Researcher: The target is a DUF1150 family protein from Alphaproteobacteria: MNTPFERFSPDQFAALGVDRLAYVRPAIVDGCNVYTIHNADGNKIGMMAERDIAFAAVKQHDMEPVSVH

The starting antibody Fv is: VH: QVQLQESGPGLVAPSQSLSITCTVSGFSLTRYKDNWVRQPPGKGLEWLGMITYSGSTSYNSALKSRLSISKDNSKSQVFLKMNSLHTDDTARYYCARQTLGPLLYWGQGTTLTVSS VL: DIVLTQSPASLSASVGETVTITCRASGNIRKVLAWYQQKQGKSPQLLVYYAKFLEDGVPSRFSGSGSGTQYSLKINSLQPDDFGSYYCQHINFGSITFGGGTKLEIK

Predicted complex (target, then binder):
Amino acid sequence: MNTPFERFSPDQFAALGVDRLAYVRPAIVDGCNVYTIHNADGNKIGMMAERDIAFAAVKQHDMEPVSVH
Amino acid sequence: QVQLQESGPGLVAPSQSLSITCTVSGFSLTRYKDNWVRQPPGKGLEWLGMITYSGSTSYNSALKSRLSISKDNSKSQVFLKMNSLHTDDTARYYCARQTLGPLLYWGQGTTLTVSS
Amino acid sequence: DIVLTQSPASLSASVGETVTITCRASGNIRKVLAWYQQKQGKSPQLLVYYAKFLEDGVPSRFSGSGSGTQYSLKINSLQPDDFGSYYCQHINFGSITFGGGTKLEIK
Repeated sequence: MNTPFERFSPDQFAALGVDRLAYVRPAIVDGCNVYTIHNADGNKIGMMAERDIAFAAVKQHDMEPVSVH
Repeated sequence: QVQLQESGPGLVAPSQSLSITCTVSGFSLTRYKDNWVRQPPGKGLEWLGMITYSGSTSYNSALKSRLSISKDNSKSQVFLKMNSLHTDDTARYYCARQTLGPLLYWGQGTTLTVSS
Repeated sequence: DIVLTQSPASLSASVGETVTITCRASGNIRKVLAWYQQKQGKSPQLLVYYAKFLEDGVPSRFSGSGSGTQYSLKINSLQPDDFGSYYCQHINFGSITFGGGTKLEIK
């Protein structure tokens, strides 16, 4: 990402809609296949056992889910 | 850290209306939903309703005719209004912020007593 | 609408015992179930989400399990700090349902 960050406040970042996406990634936690959910900054914001449930939860929070590997 | 604080009138007469404000501080990593939950003395938790990030609402079907939830994003506040109060509405009222799935952040609650 | 039935409604146990609290759903909830602990005079706190995952900071002696309509919270080796009330919770299309609660008292 080549955008200069020194001029973006949290309000300006939200206005760009970067909080709109959530990234759903397969993972293994305690030996179980799960899906971890991350915001655009890479922070983990959730974890769910099934992909379709993770997608539905993300959509119910007014976000758009994106599968990643 | 996300912190929530409820404020309300404490004591209200029957047939009047309740207004409770939830003030939220701290930055959330997600587009959240904010929920209202109440607990009568010595009893269990009862969900009242919620408001989404975009402003859509959903209510407990048994109470829907008396409830209104709104918010003011500029003040970081969520509001609960309940009309036509009964003594059965005496309870501790909580606001809780829902991150993907569970109610992760809870306020301390504010007590409402409905009595003449 | 999904109804959650917790059992038992109350339970007495001694420190060091293992207890199990159950939550039955009126229909298949596909593990979309959370458990909360509420100590006397305090707000509820999340223990378990999606039936089996512990929230950060929750001791490993708590464990959640279940699928379909049957779910359990197990507390191994009870500690004095574990006494209080426990609630299961489900989310269905934005609506939230709580179980009736289980009060866990020291014997």

Where do they meet?

Modeller: The heavy chain covers a hydrophobic patch around target Ile45 and a polar stretch, Gln60 to Asp62. The light chain meets target Met47 to Ile53. All structures and outcomes here are predictions, not measurements. Numbering is sequential along each chain; antibody residues are marked heavy or light, and unmarked residues are the target's.

Researcher: Round 1 makes heavy Lys33→Val, Thr52→Arg and Ser54→Asp. What changes?

Modeller: The lysine lies against Gln60 and His61; the other two hydrogen-bond to Asp62. The variant ranks lower than its parent, the best design so far. Valine keeps only His61, arginine grazes Gln60, and aspartate sits beside Asp62, probably repelling it.

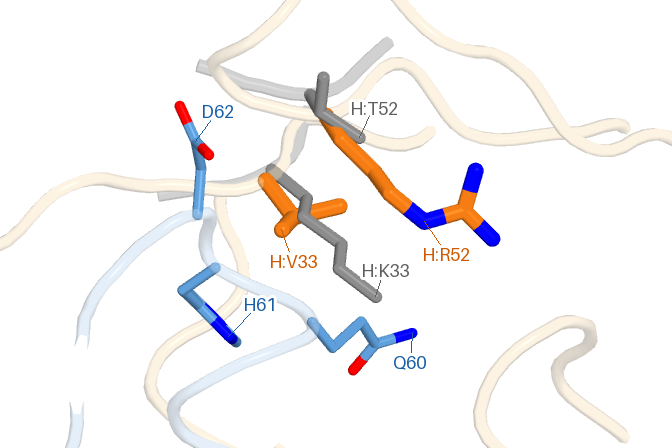
Heavy Lys33→Val and Thr52→Arg, old side chains gray and new ones orange, with target Gln60, His61 and Asp62 in blue. In every panel, a dashed line is a polar contact in that particular model; the text counts only contacts that most of the models share.

Researcher: What about heavy Leu29→Ser with light Phe53→Trp?

Modeller: The leucine brushes Asn39, Asn43 and Ile45; the phenylalanine rests on Val34 and Met47. Predicted affinity decreases. Serine hydrogen-bonds to Asn39 and Asp41, tryptophan trades Val34 for Val29, and heavy Leu100 loses Met63. The new bonds may not repay the disturbed packing.

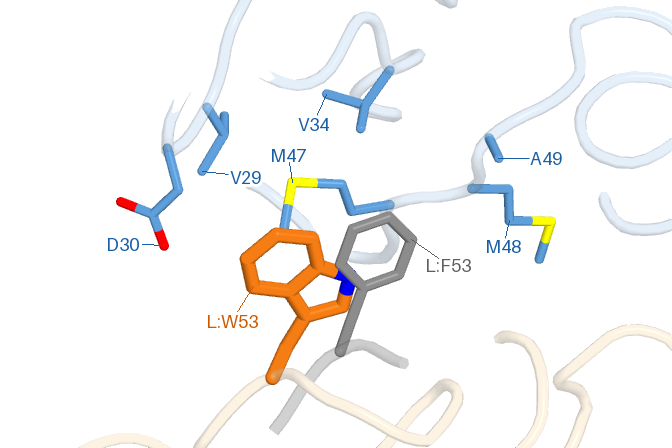
Light Phe53→Trp near Val29, Val34 and Met47.

Researcher: And heavy Arg31→Tyr with light Arg30→Ser and Phe53→Trp?

Modeller: Heavy Arg31 forms a salt bridge with Asp19 and bonds to Asp62's backbone. Light Arg30 pairs with Glu50 and Asp52, and the phenylalanine covers Val34 and Met47. The calculation strongly disfavors this set. No reliable pose emerges to explain why.

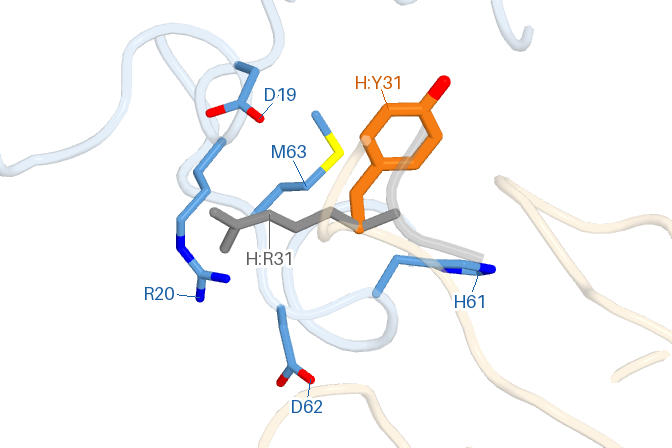
Heavy Arg31→Tyr near Asp19, Arg20 and Asp62.

Researcher: Round 4 combines heavy Thr30→His and Gly101→Asp with light Arg30→Trp.

Modeller: The threonine touches Ile45 and Met63, the glycine skims His61, and the arginine holds Glu50 and Asp52. The design ranks far lower. Its placement is uncertain, so crowding by larger side chains is only a guess.

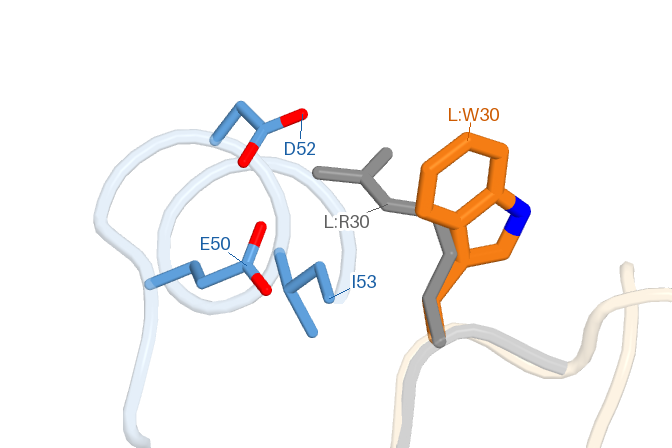
Light Arg30→Trp, overlaid on the parent's pose, near Glu50, Asp52 and Ile53.

Researcher: How do heavy Leu29→Gly and Leu100→Val fare with light Gly94→Ile?

Modeller: Heavy Leu100, in CDR-H3, nestles among Ile37, Ile45, Ala57, Val58, His61 and Met63; the others make only glancing contact. The predicted effect is negative. Valine keeps Ala57, Val58 and His61 but seems too short to fill the patch. The new glycine and isoleucine add little contact.

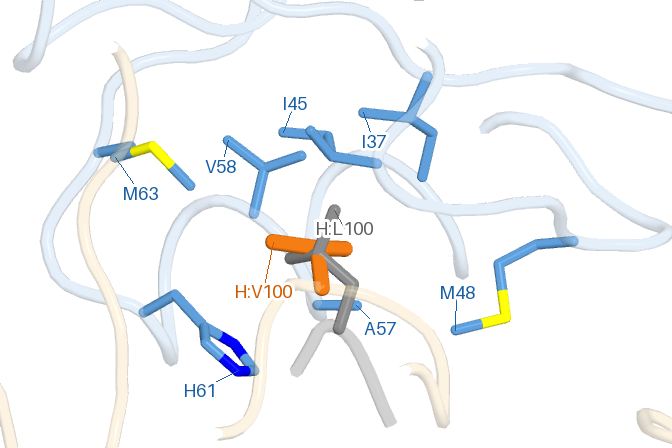
Heavy Leu100→Val among Ile37, Ile45, Ala57 and Val58.

Researcher: Round 6 brings heavy Leu103→Val with light Arg30→Ser and Lys31→Arg.

Modeller: Of these, only light Arg30 steadily engages the target, at Glu50, Asp52 and Ile53. Predicted affinity is about unchanged, and the parent stays. The salt bridges vanish, but the pose shifts, bringing heavy Phe27 onto Pro10 and heavy Leu29 onto Asn39 and Asp41, which may compensate.

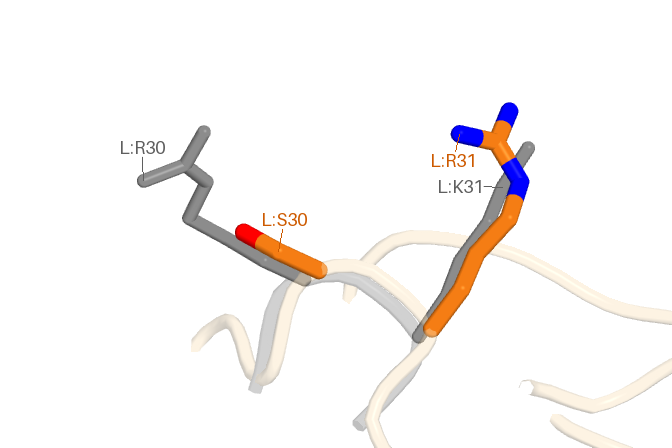
Light Arg30→Ser and Lys31→Arg, with the parent overlaid on the new pose and no target residue close enough to draw.

Researcher: What of heavy Phe27→Trp, Tyr32→Leu and Thr52→Tyr?

Modeller: The phenylalanine has no lasting contact, the tyrosine grazes His61, and the threonine bonds to Asp62. Predicted affinity decreases sharply. Without a dependable pose, the cause stays open.

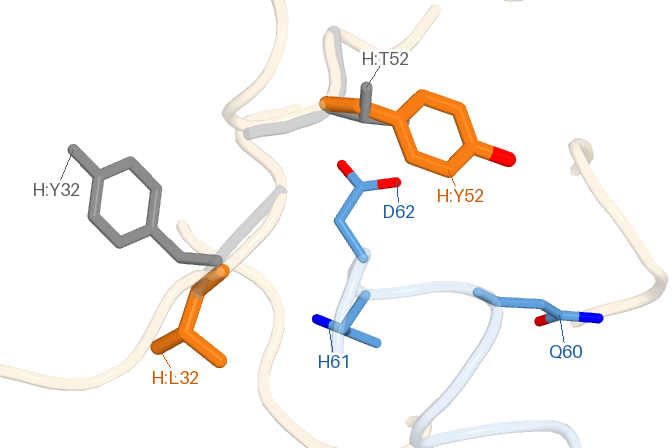
Heavy Thr52→Tyr and Tyr32→Leu, overlaid on the parent's pose, near Gln60, His61 and Asp62.

Researcher: Round 8 pairs heavy Ser56→Arg and Thr99→Leu.

Modeller: The serine, in CDR-H2, has no steady partner, and the threonine, in CDR-H3, just reaches His61. The pair is favored by the calculation and becomes the parent. Arginine forms a salt bridge with Asp62 and bonds to Gln60's backbone, while leucine settles on Ile45. Heavy Phe27 and Leu29 gain packing around Pro10 and Phe13, though some contacts elsewhere lapse. Both charge pairing and hydrophobic burial plausibly help.

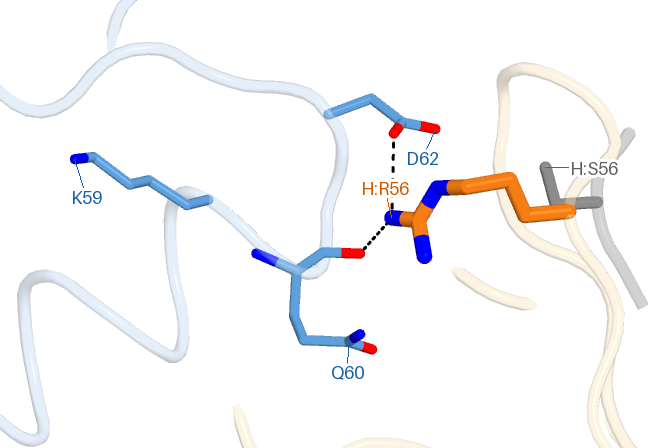
Heavy Ser56→Arg near Lys59, Gln60 and Asp62.

Researcher: Then heavy Phe27→Tyr and Arg56→Ser?

Modeller: The ring now lies on Pro10 and Phe13, and the arginine holds Gln60 and Asp62. The predicted effect is strongly negative. Tyrosine keeps Pro10 and bonds to its backbone, but serine reaches nothing. Losing the salt bridge is a likely contributor, though neither mutation is isolated.

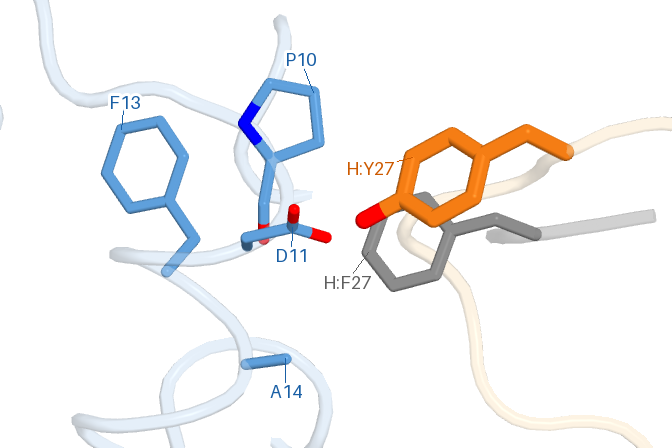
Heavy Phe27→Tyr near Pro10 and Phe13.

Researcher: Round 10 tries heavy Phe27→Tyr, Tyr53→Asn and Gln98→Arg.

Modeller: The phenylalanine covers Pro10 and Phe13; the others make backbone hydrogen bonds to Asp62 and His61 respectively. This ranks far below the parent, with a pose too uncertain to interpret.

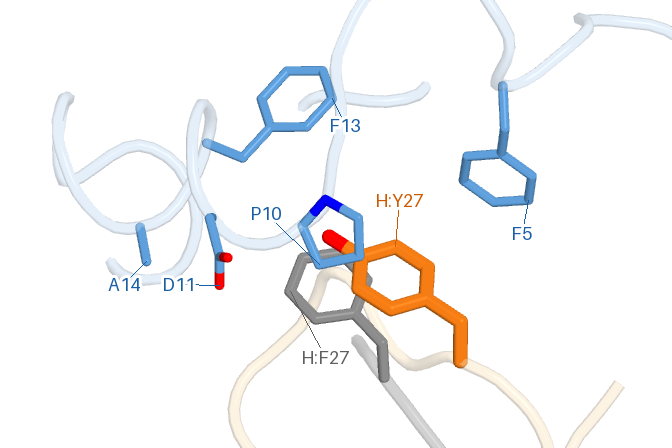
Heavy Phe27→Tyr near Phe5, Pro10 and Phe13.

Researcher: And heavy Met50→Asn with light Tyr50→His and Lys52→Ile?

Modeller: The methionine lacks steady contact, the tyrosine rests on Met48 and Ala49, and the lysine brushes Cys32. Predicted affinity increases, and all three carry forward. Histidine preserves the packing and adds a hydrogen bond to Ala49's backbone. That may explain the gain, although the other two could act indirectly without holding the target.

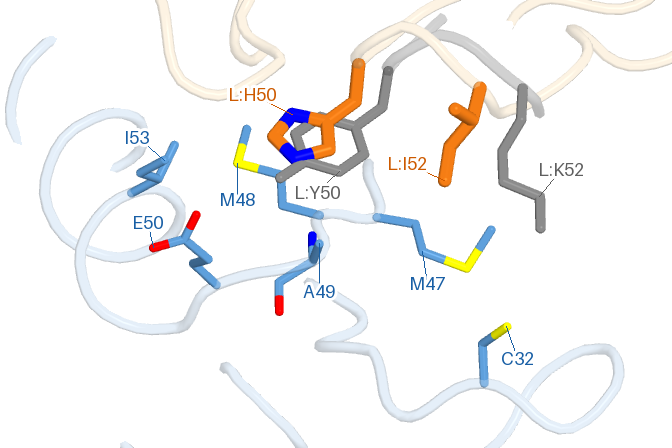
Light Tyr50→His and Lys52→Ile near Cys32, Met48 and Ala49.

Researcher: Round 12 makes heavy Leu29→Tyr and Tyr32→His.

Modeller: The leucine now fits against Phe13, Ala40 and Asp41; the tyrosine skims His61. The calculation disfavors the pair. Histidine still only skims His61, while the new tyrosine loses the leucine's packing, suggesting its ring fits poorly.

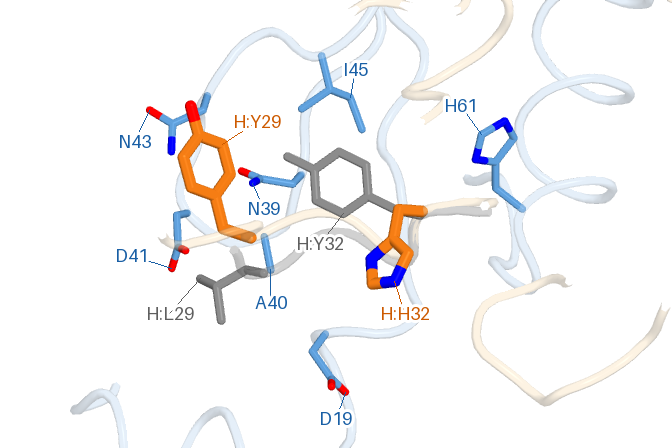
Heavy Leu29→Tyr and Tyr32→His near Asn39, Asp41 and His61.

Researcher: What happens with heavy Gln98→Glu and Leu100→Ser?

Modeller: The glutamine grazes His61, and the leucine fills the patch around Ile37, Ile45 and Val58. Predicted affinity decreases greatly. Glutamate leans on His61 and serine bonds to Ile45's backbone, but such a small polar group probably cannot replace the buried leucine.

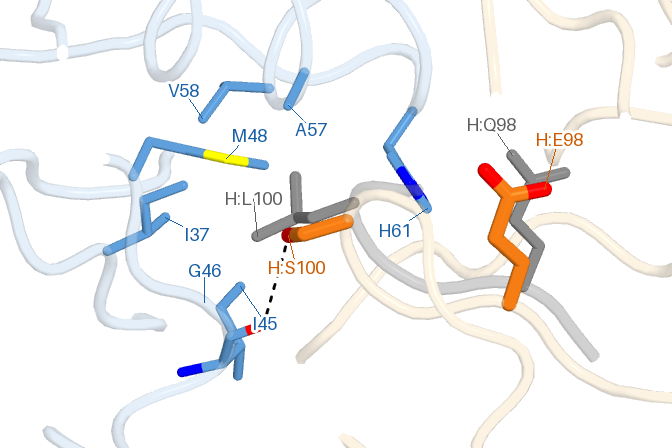
Heavy Leu100→Ser and Gln98→Glu near Ile37, Ile45, Val58 and His61.

Researcher: Round 14 has heavy Phe27→Pro and Tyr53→Arg with light Arg30→Phe.

Modeller: The originals contact Pro10, Asp62, and the Glu50 and Asp52 pair, in that order. The set is strongly disfavored by the calculation. No trustworthy pose is available to apportion blame.

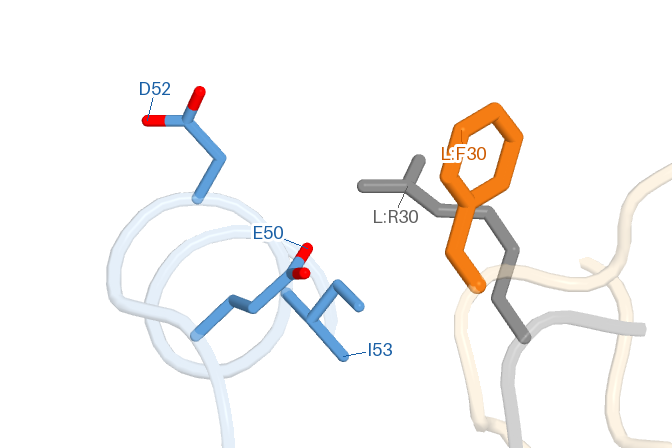
Light Arg30→Phe near Glu50, Asp52 and Ile53.

Researcher: How about heavy Leu29→Ala and Lys33→Phe?

Modeller: The leucine meets Phe13, Ala40 and Asp41, and the lysine meets His61. The variant ranks lower. Phenylalanine covers Gln60 and His61, but alanine appears too small to reach Phe13, and heavy Arg31 nears the like-charged Arg20.

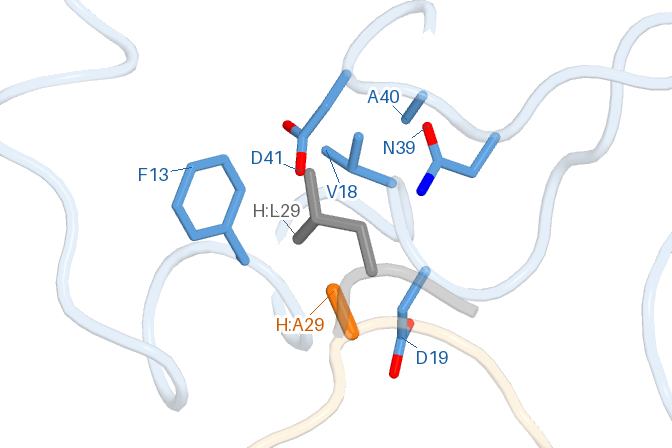
Heavy Leu29→Ala near Phe13, Ala40 and Asp41.

Researcher: Round 16 is heavy Arg31→Asn and Thr52→Phe.

Modeller: Both originals hydrogen-bond to Asp62, and the arginine also pairs with Asp19. The predicted effect is negative. In a shifted pose, asparagine bonds to Asn39 and phenylalanine lies over His61 and Asp62. The lost polar pairings, plus lost packing at Pro10 and Phe13, likely outweigh these.

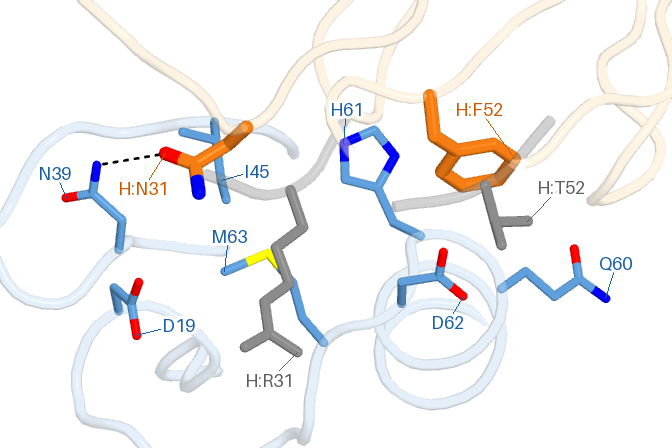
Heavy Arg31→Asn and Thr52→Phe near Asp19, Asn39 and Asp62.

Researcher: And heavy Arg31→Tyr, Lys33→Ser and Leu99→Asn?

Modeller: Their partners include Asp19, His61 and Ile45 respectively. This ranks much lower. Tyrosine moves onto Ile45 and Met63, serine bonds to His61, and asparagine hardly reaches Ile45. Giving up both a salt bridge and the leucine's packing is a plausible cause.

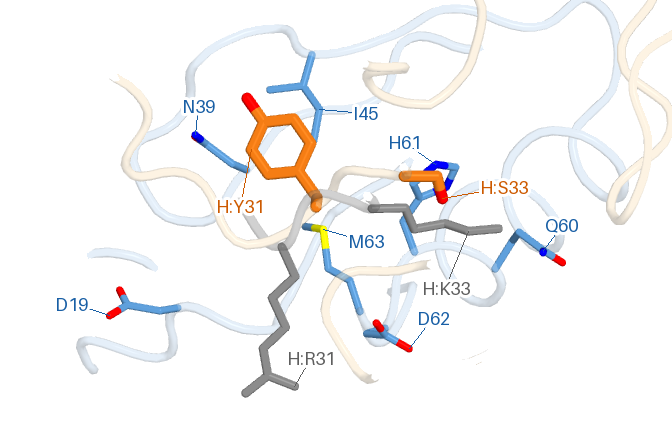
Heavy Arg31→Tyr and Lys33→Ser near Asp19, Ile45, His61 and Met63.

Researcher: Round 18 joins heavy Leu29→Arg with light Arg30→Tyr.

Modeller: The leucine sits against Phe13, Ala40 and Asp41; the arginine pairs with Glu50 and Asp52. Predicted affinity decreases. The new arginine gains a salt bridge with Asp41, but tyrosine merely brushes Ile53 and heavy Phe27 leaves Pro10. Unlike in round 6, the lost light-chain bridges may lack enough compensation.

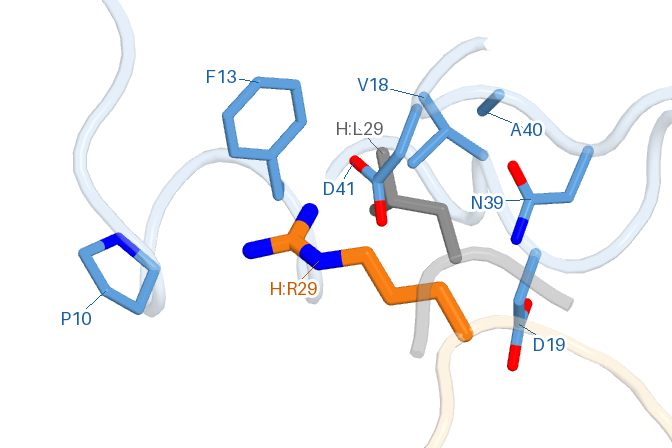
Heavy Leu29→Arg near Pro10, Phe13 and Asp41.

Researcher: Which design is best overall?

Modeller: The one from round 11, carrying heavy Met50→Asn, Ser56→Arg and Thr99→Leu with light Tyr50→His and Lys52→Ile. It ranks higher than the start, and its interface is predicted with moderate confidence. Its sequence is: VH: QVQLQESGPGLVAPSQSLSITCTVSGFSLTRYKDNWVRQPPGKGLEWLGNITYSGRTSYNSALKSRLSISKDNSKSQVFLKMNSLHTDDTARYYCARQLLGPLLYWGQGTTLTVSS VL: DIVLTQSPASLSASVGETVTITCRASGNIRKVLAWYQQKQGKSPQLLVYHAIFLEDGVPSRFSGSGSGTQYSLKINSLQPDDFGSYYCQHINFGSITFGGGTKLEIK

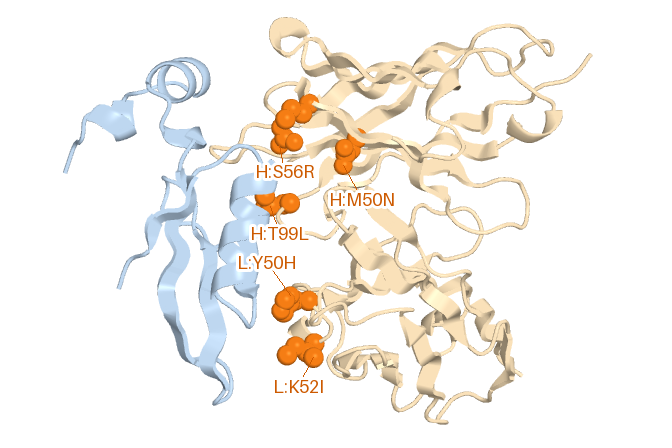
The final complex, target pale blue and binder pale orange, with side chains that differ from the start as orange spheres.

Researcher: So what does this target want?

Modeller: Mutations come in groups here, so individual roles are inferred. The predictions favor leucines at heavy 99 and 100 against the Ile45 patch, and heavy Phe27 and Leu29 against Pro10 and Phe13. They favor arginines at heavy 31 and 56 facing Asp19 and Asp62, with small hydroxyl side chains at heavy 52 and 54 also bonding to Asp62. At light 50, they favor a ring that both packs and hydrogen-bonds.

They disfavor designs that shrink heavy Leu100, replace heavy Leu29 or Arg31, enlarge heavy Thr52, or put an acid beside Asp62. Light Arg30's salt bridges appear dispensable in one shifted pose, but every design with an aromatic residue there ranks lower.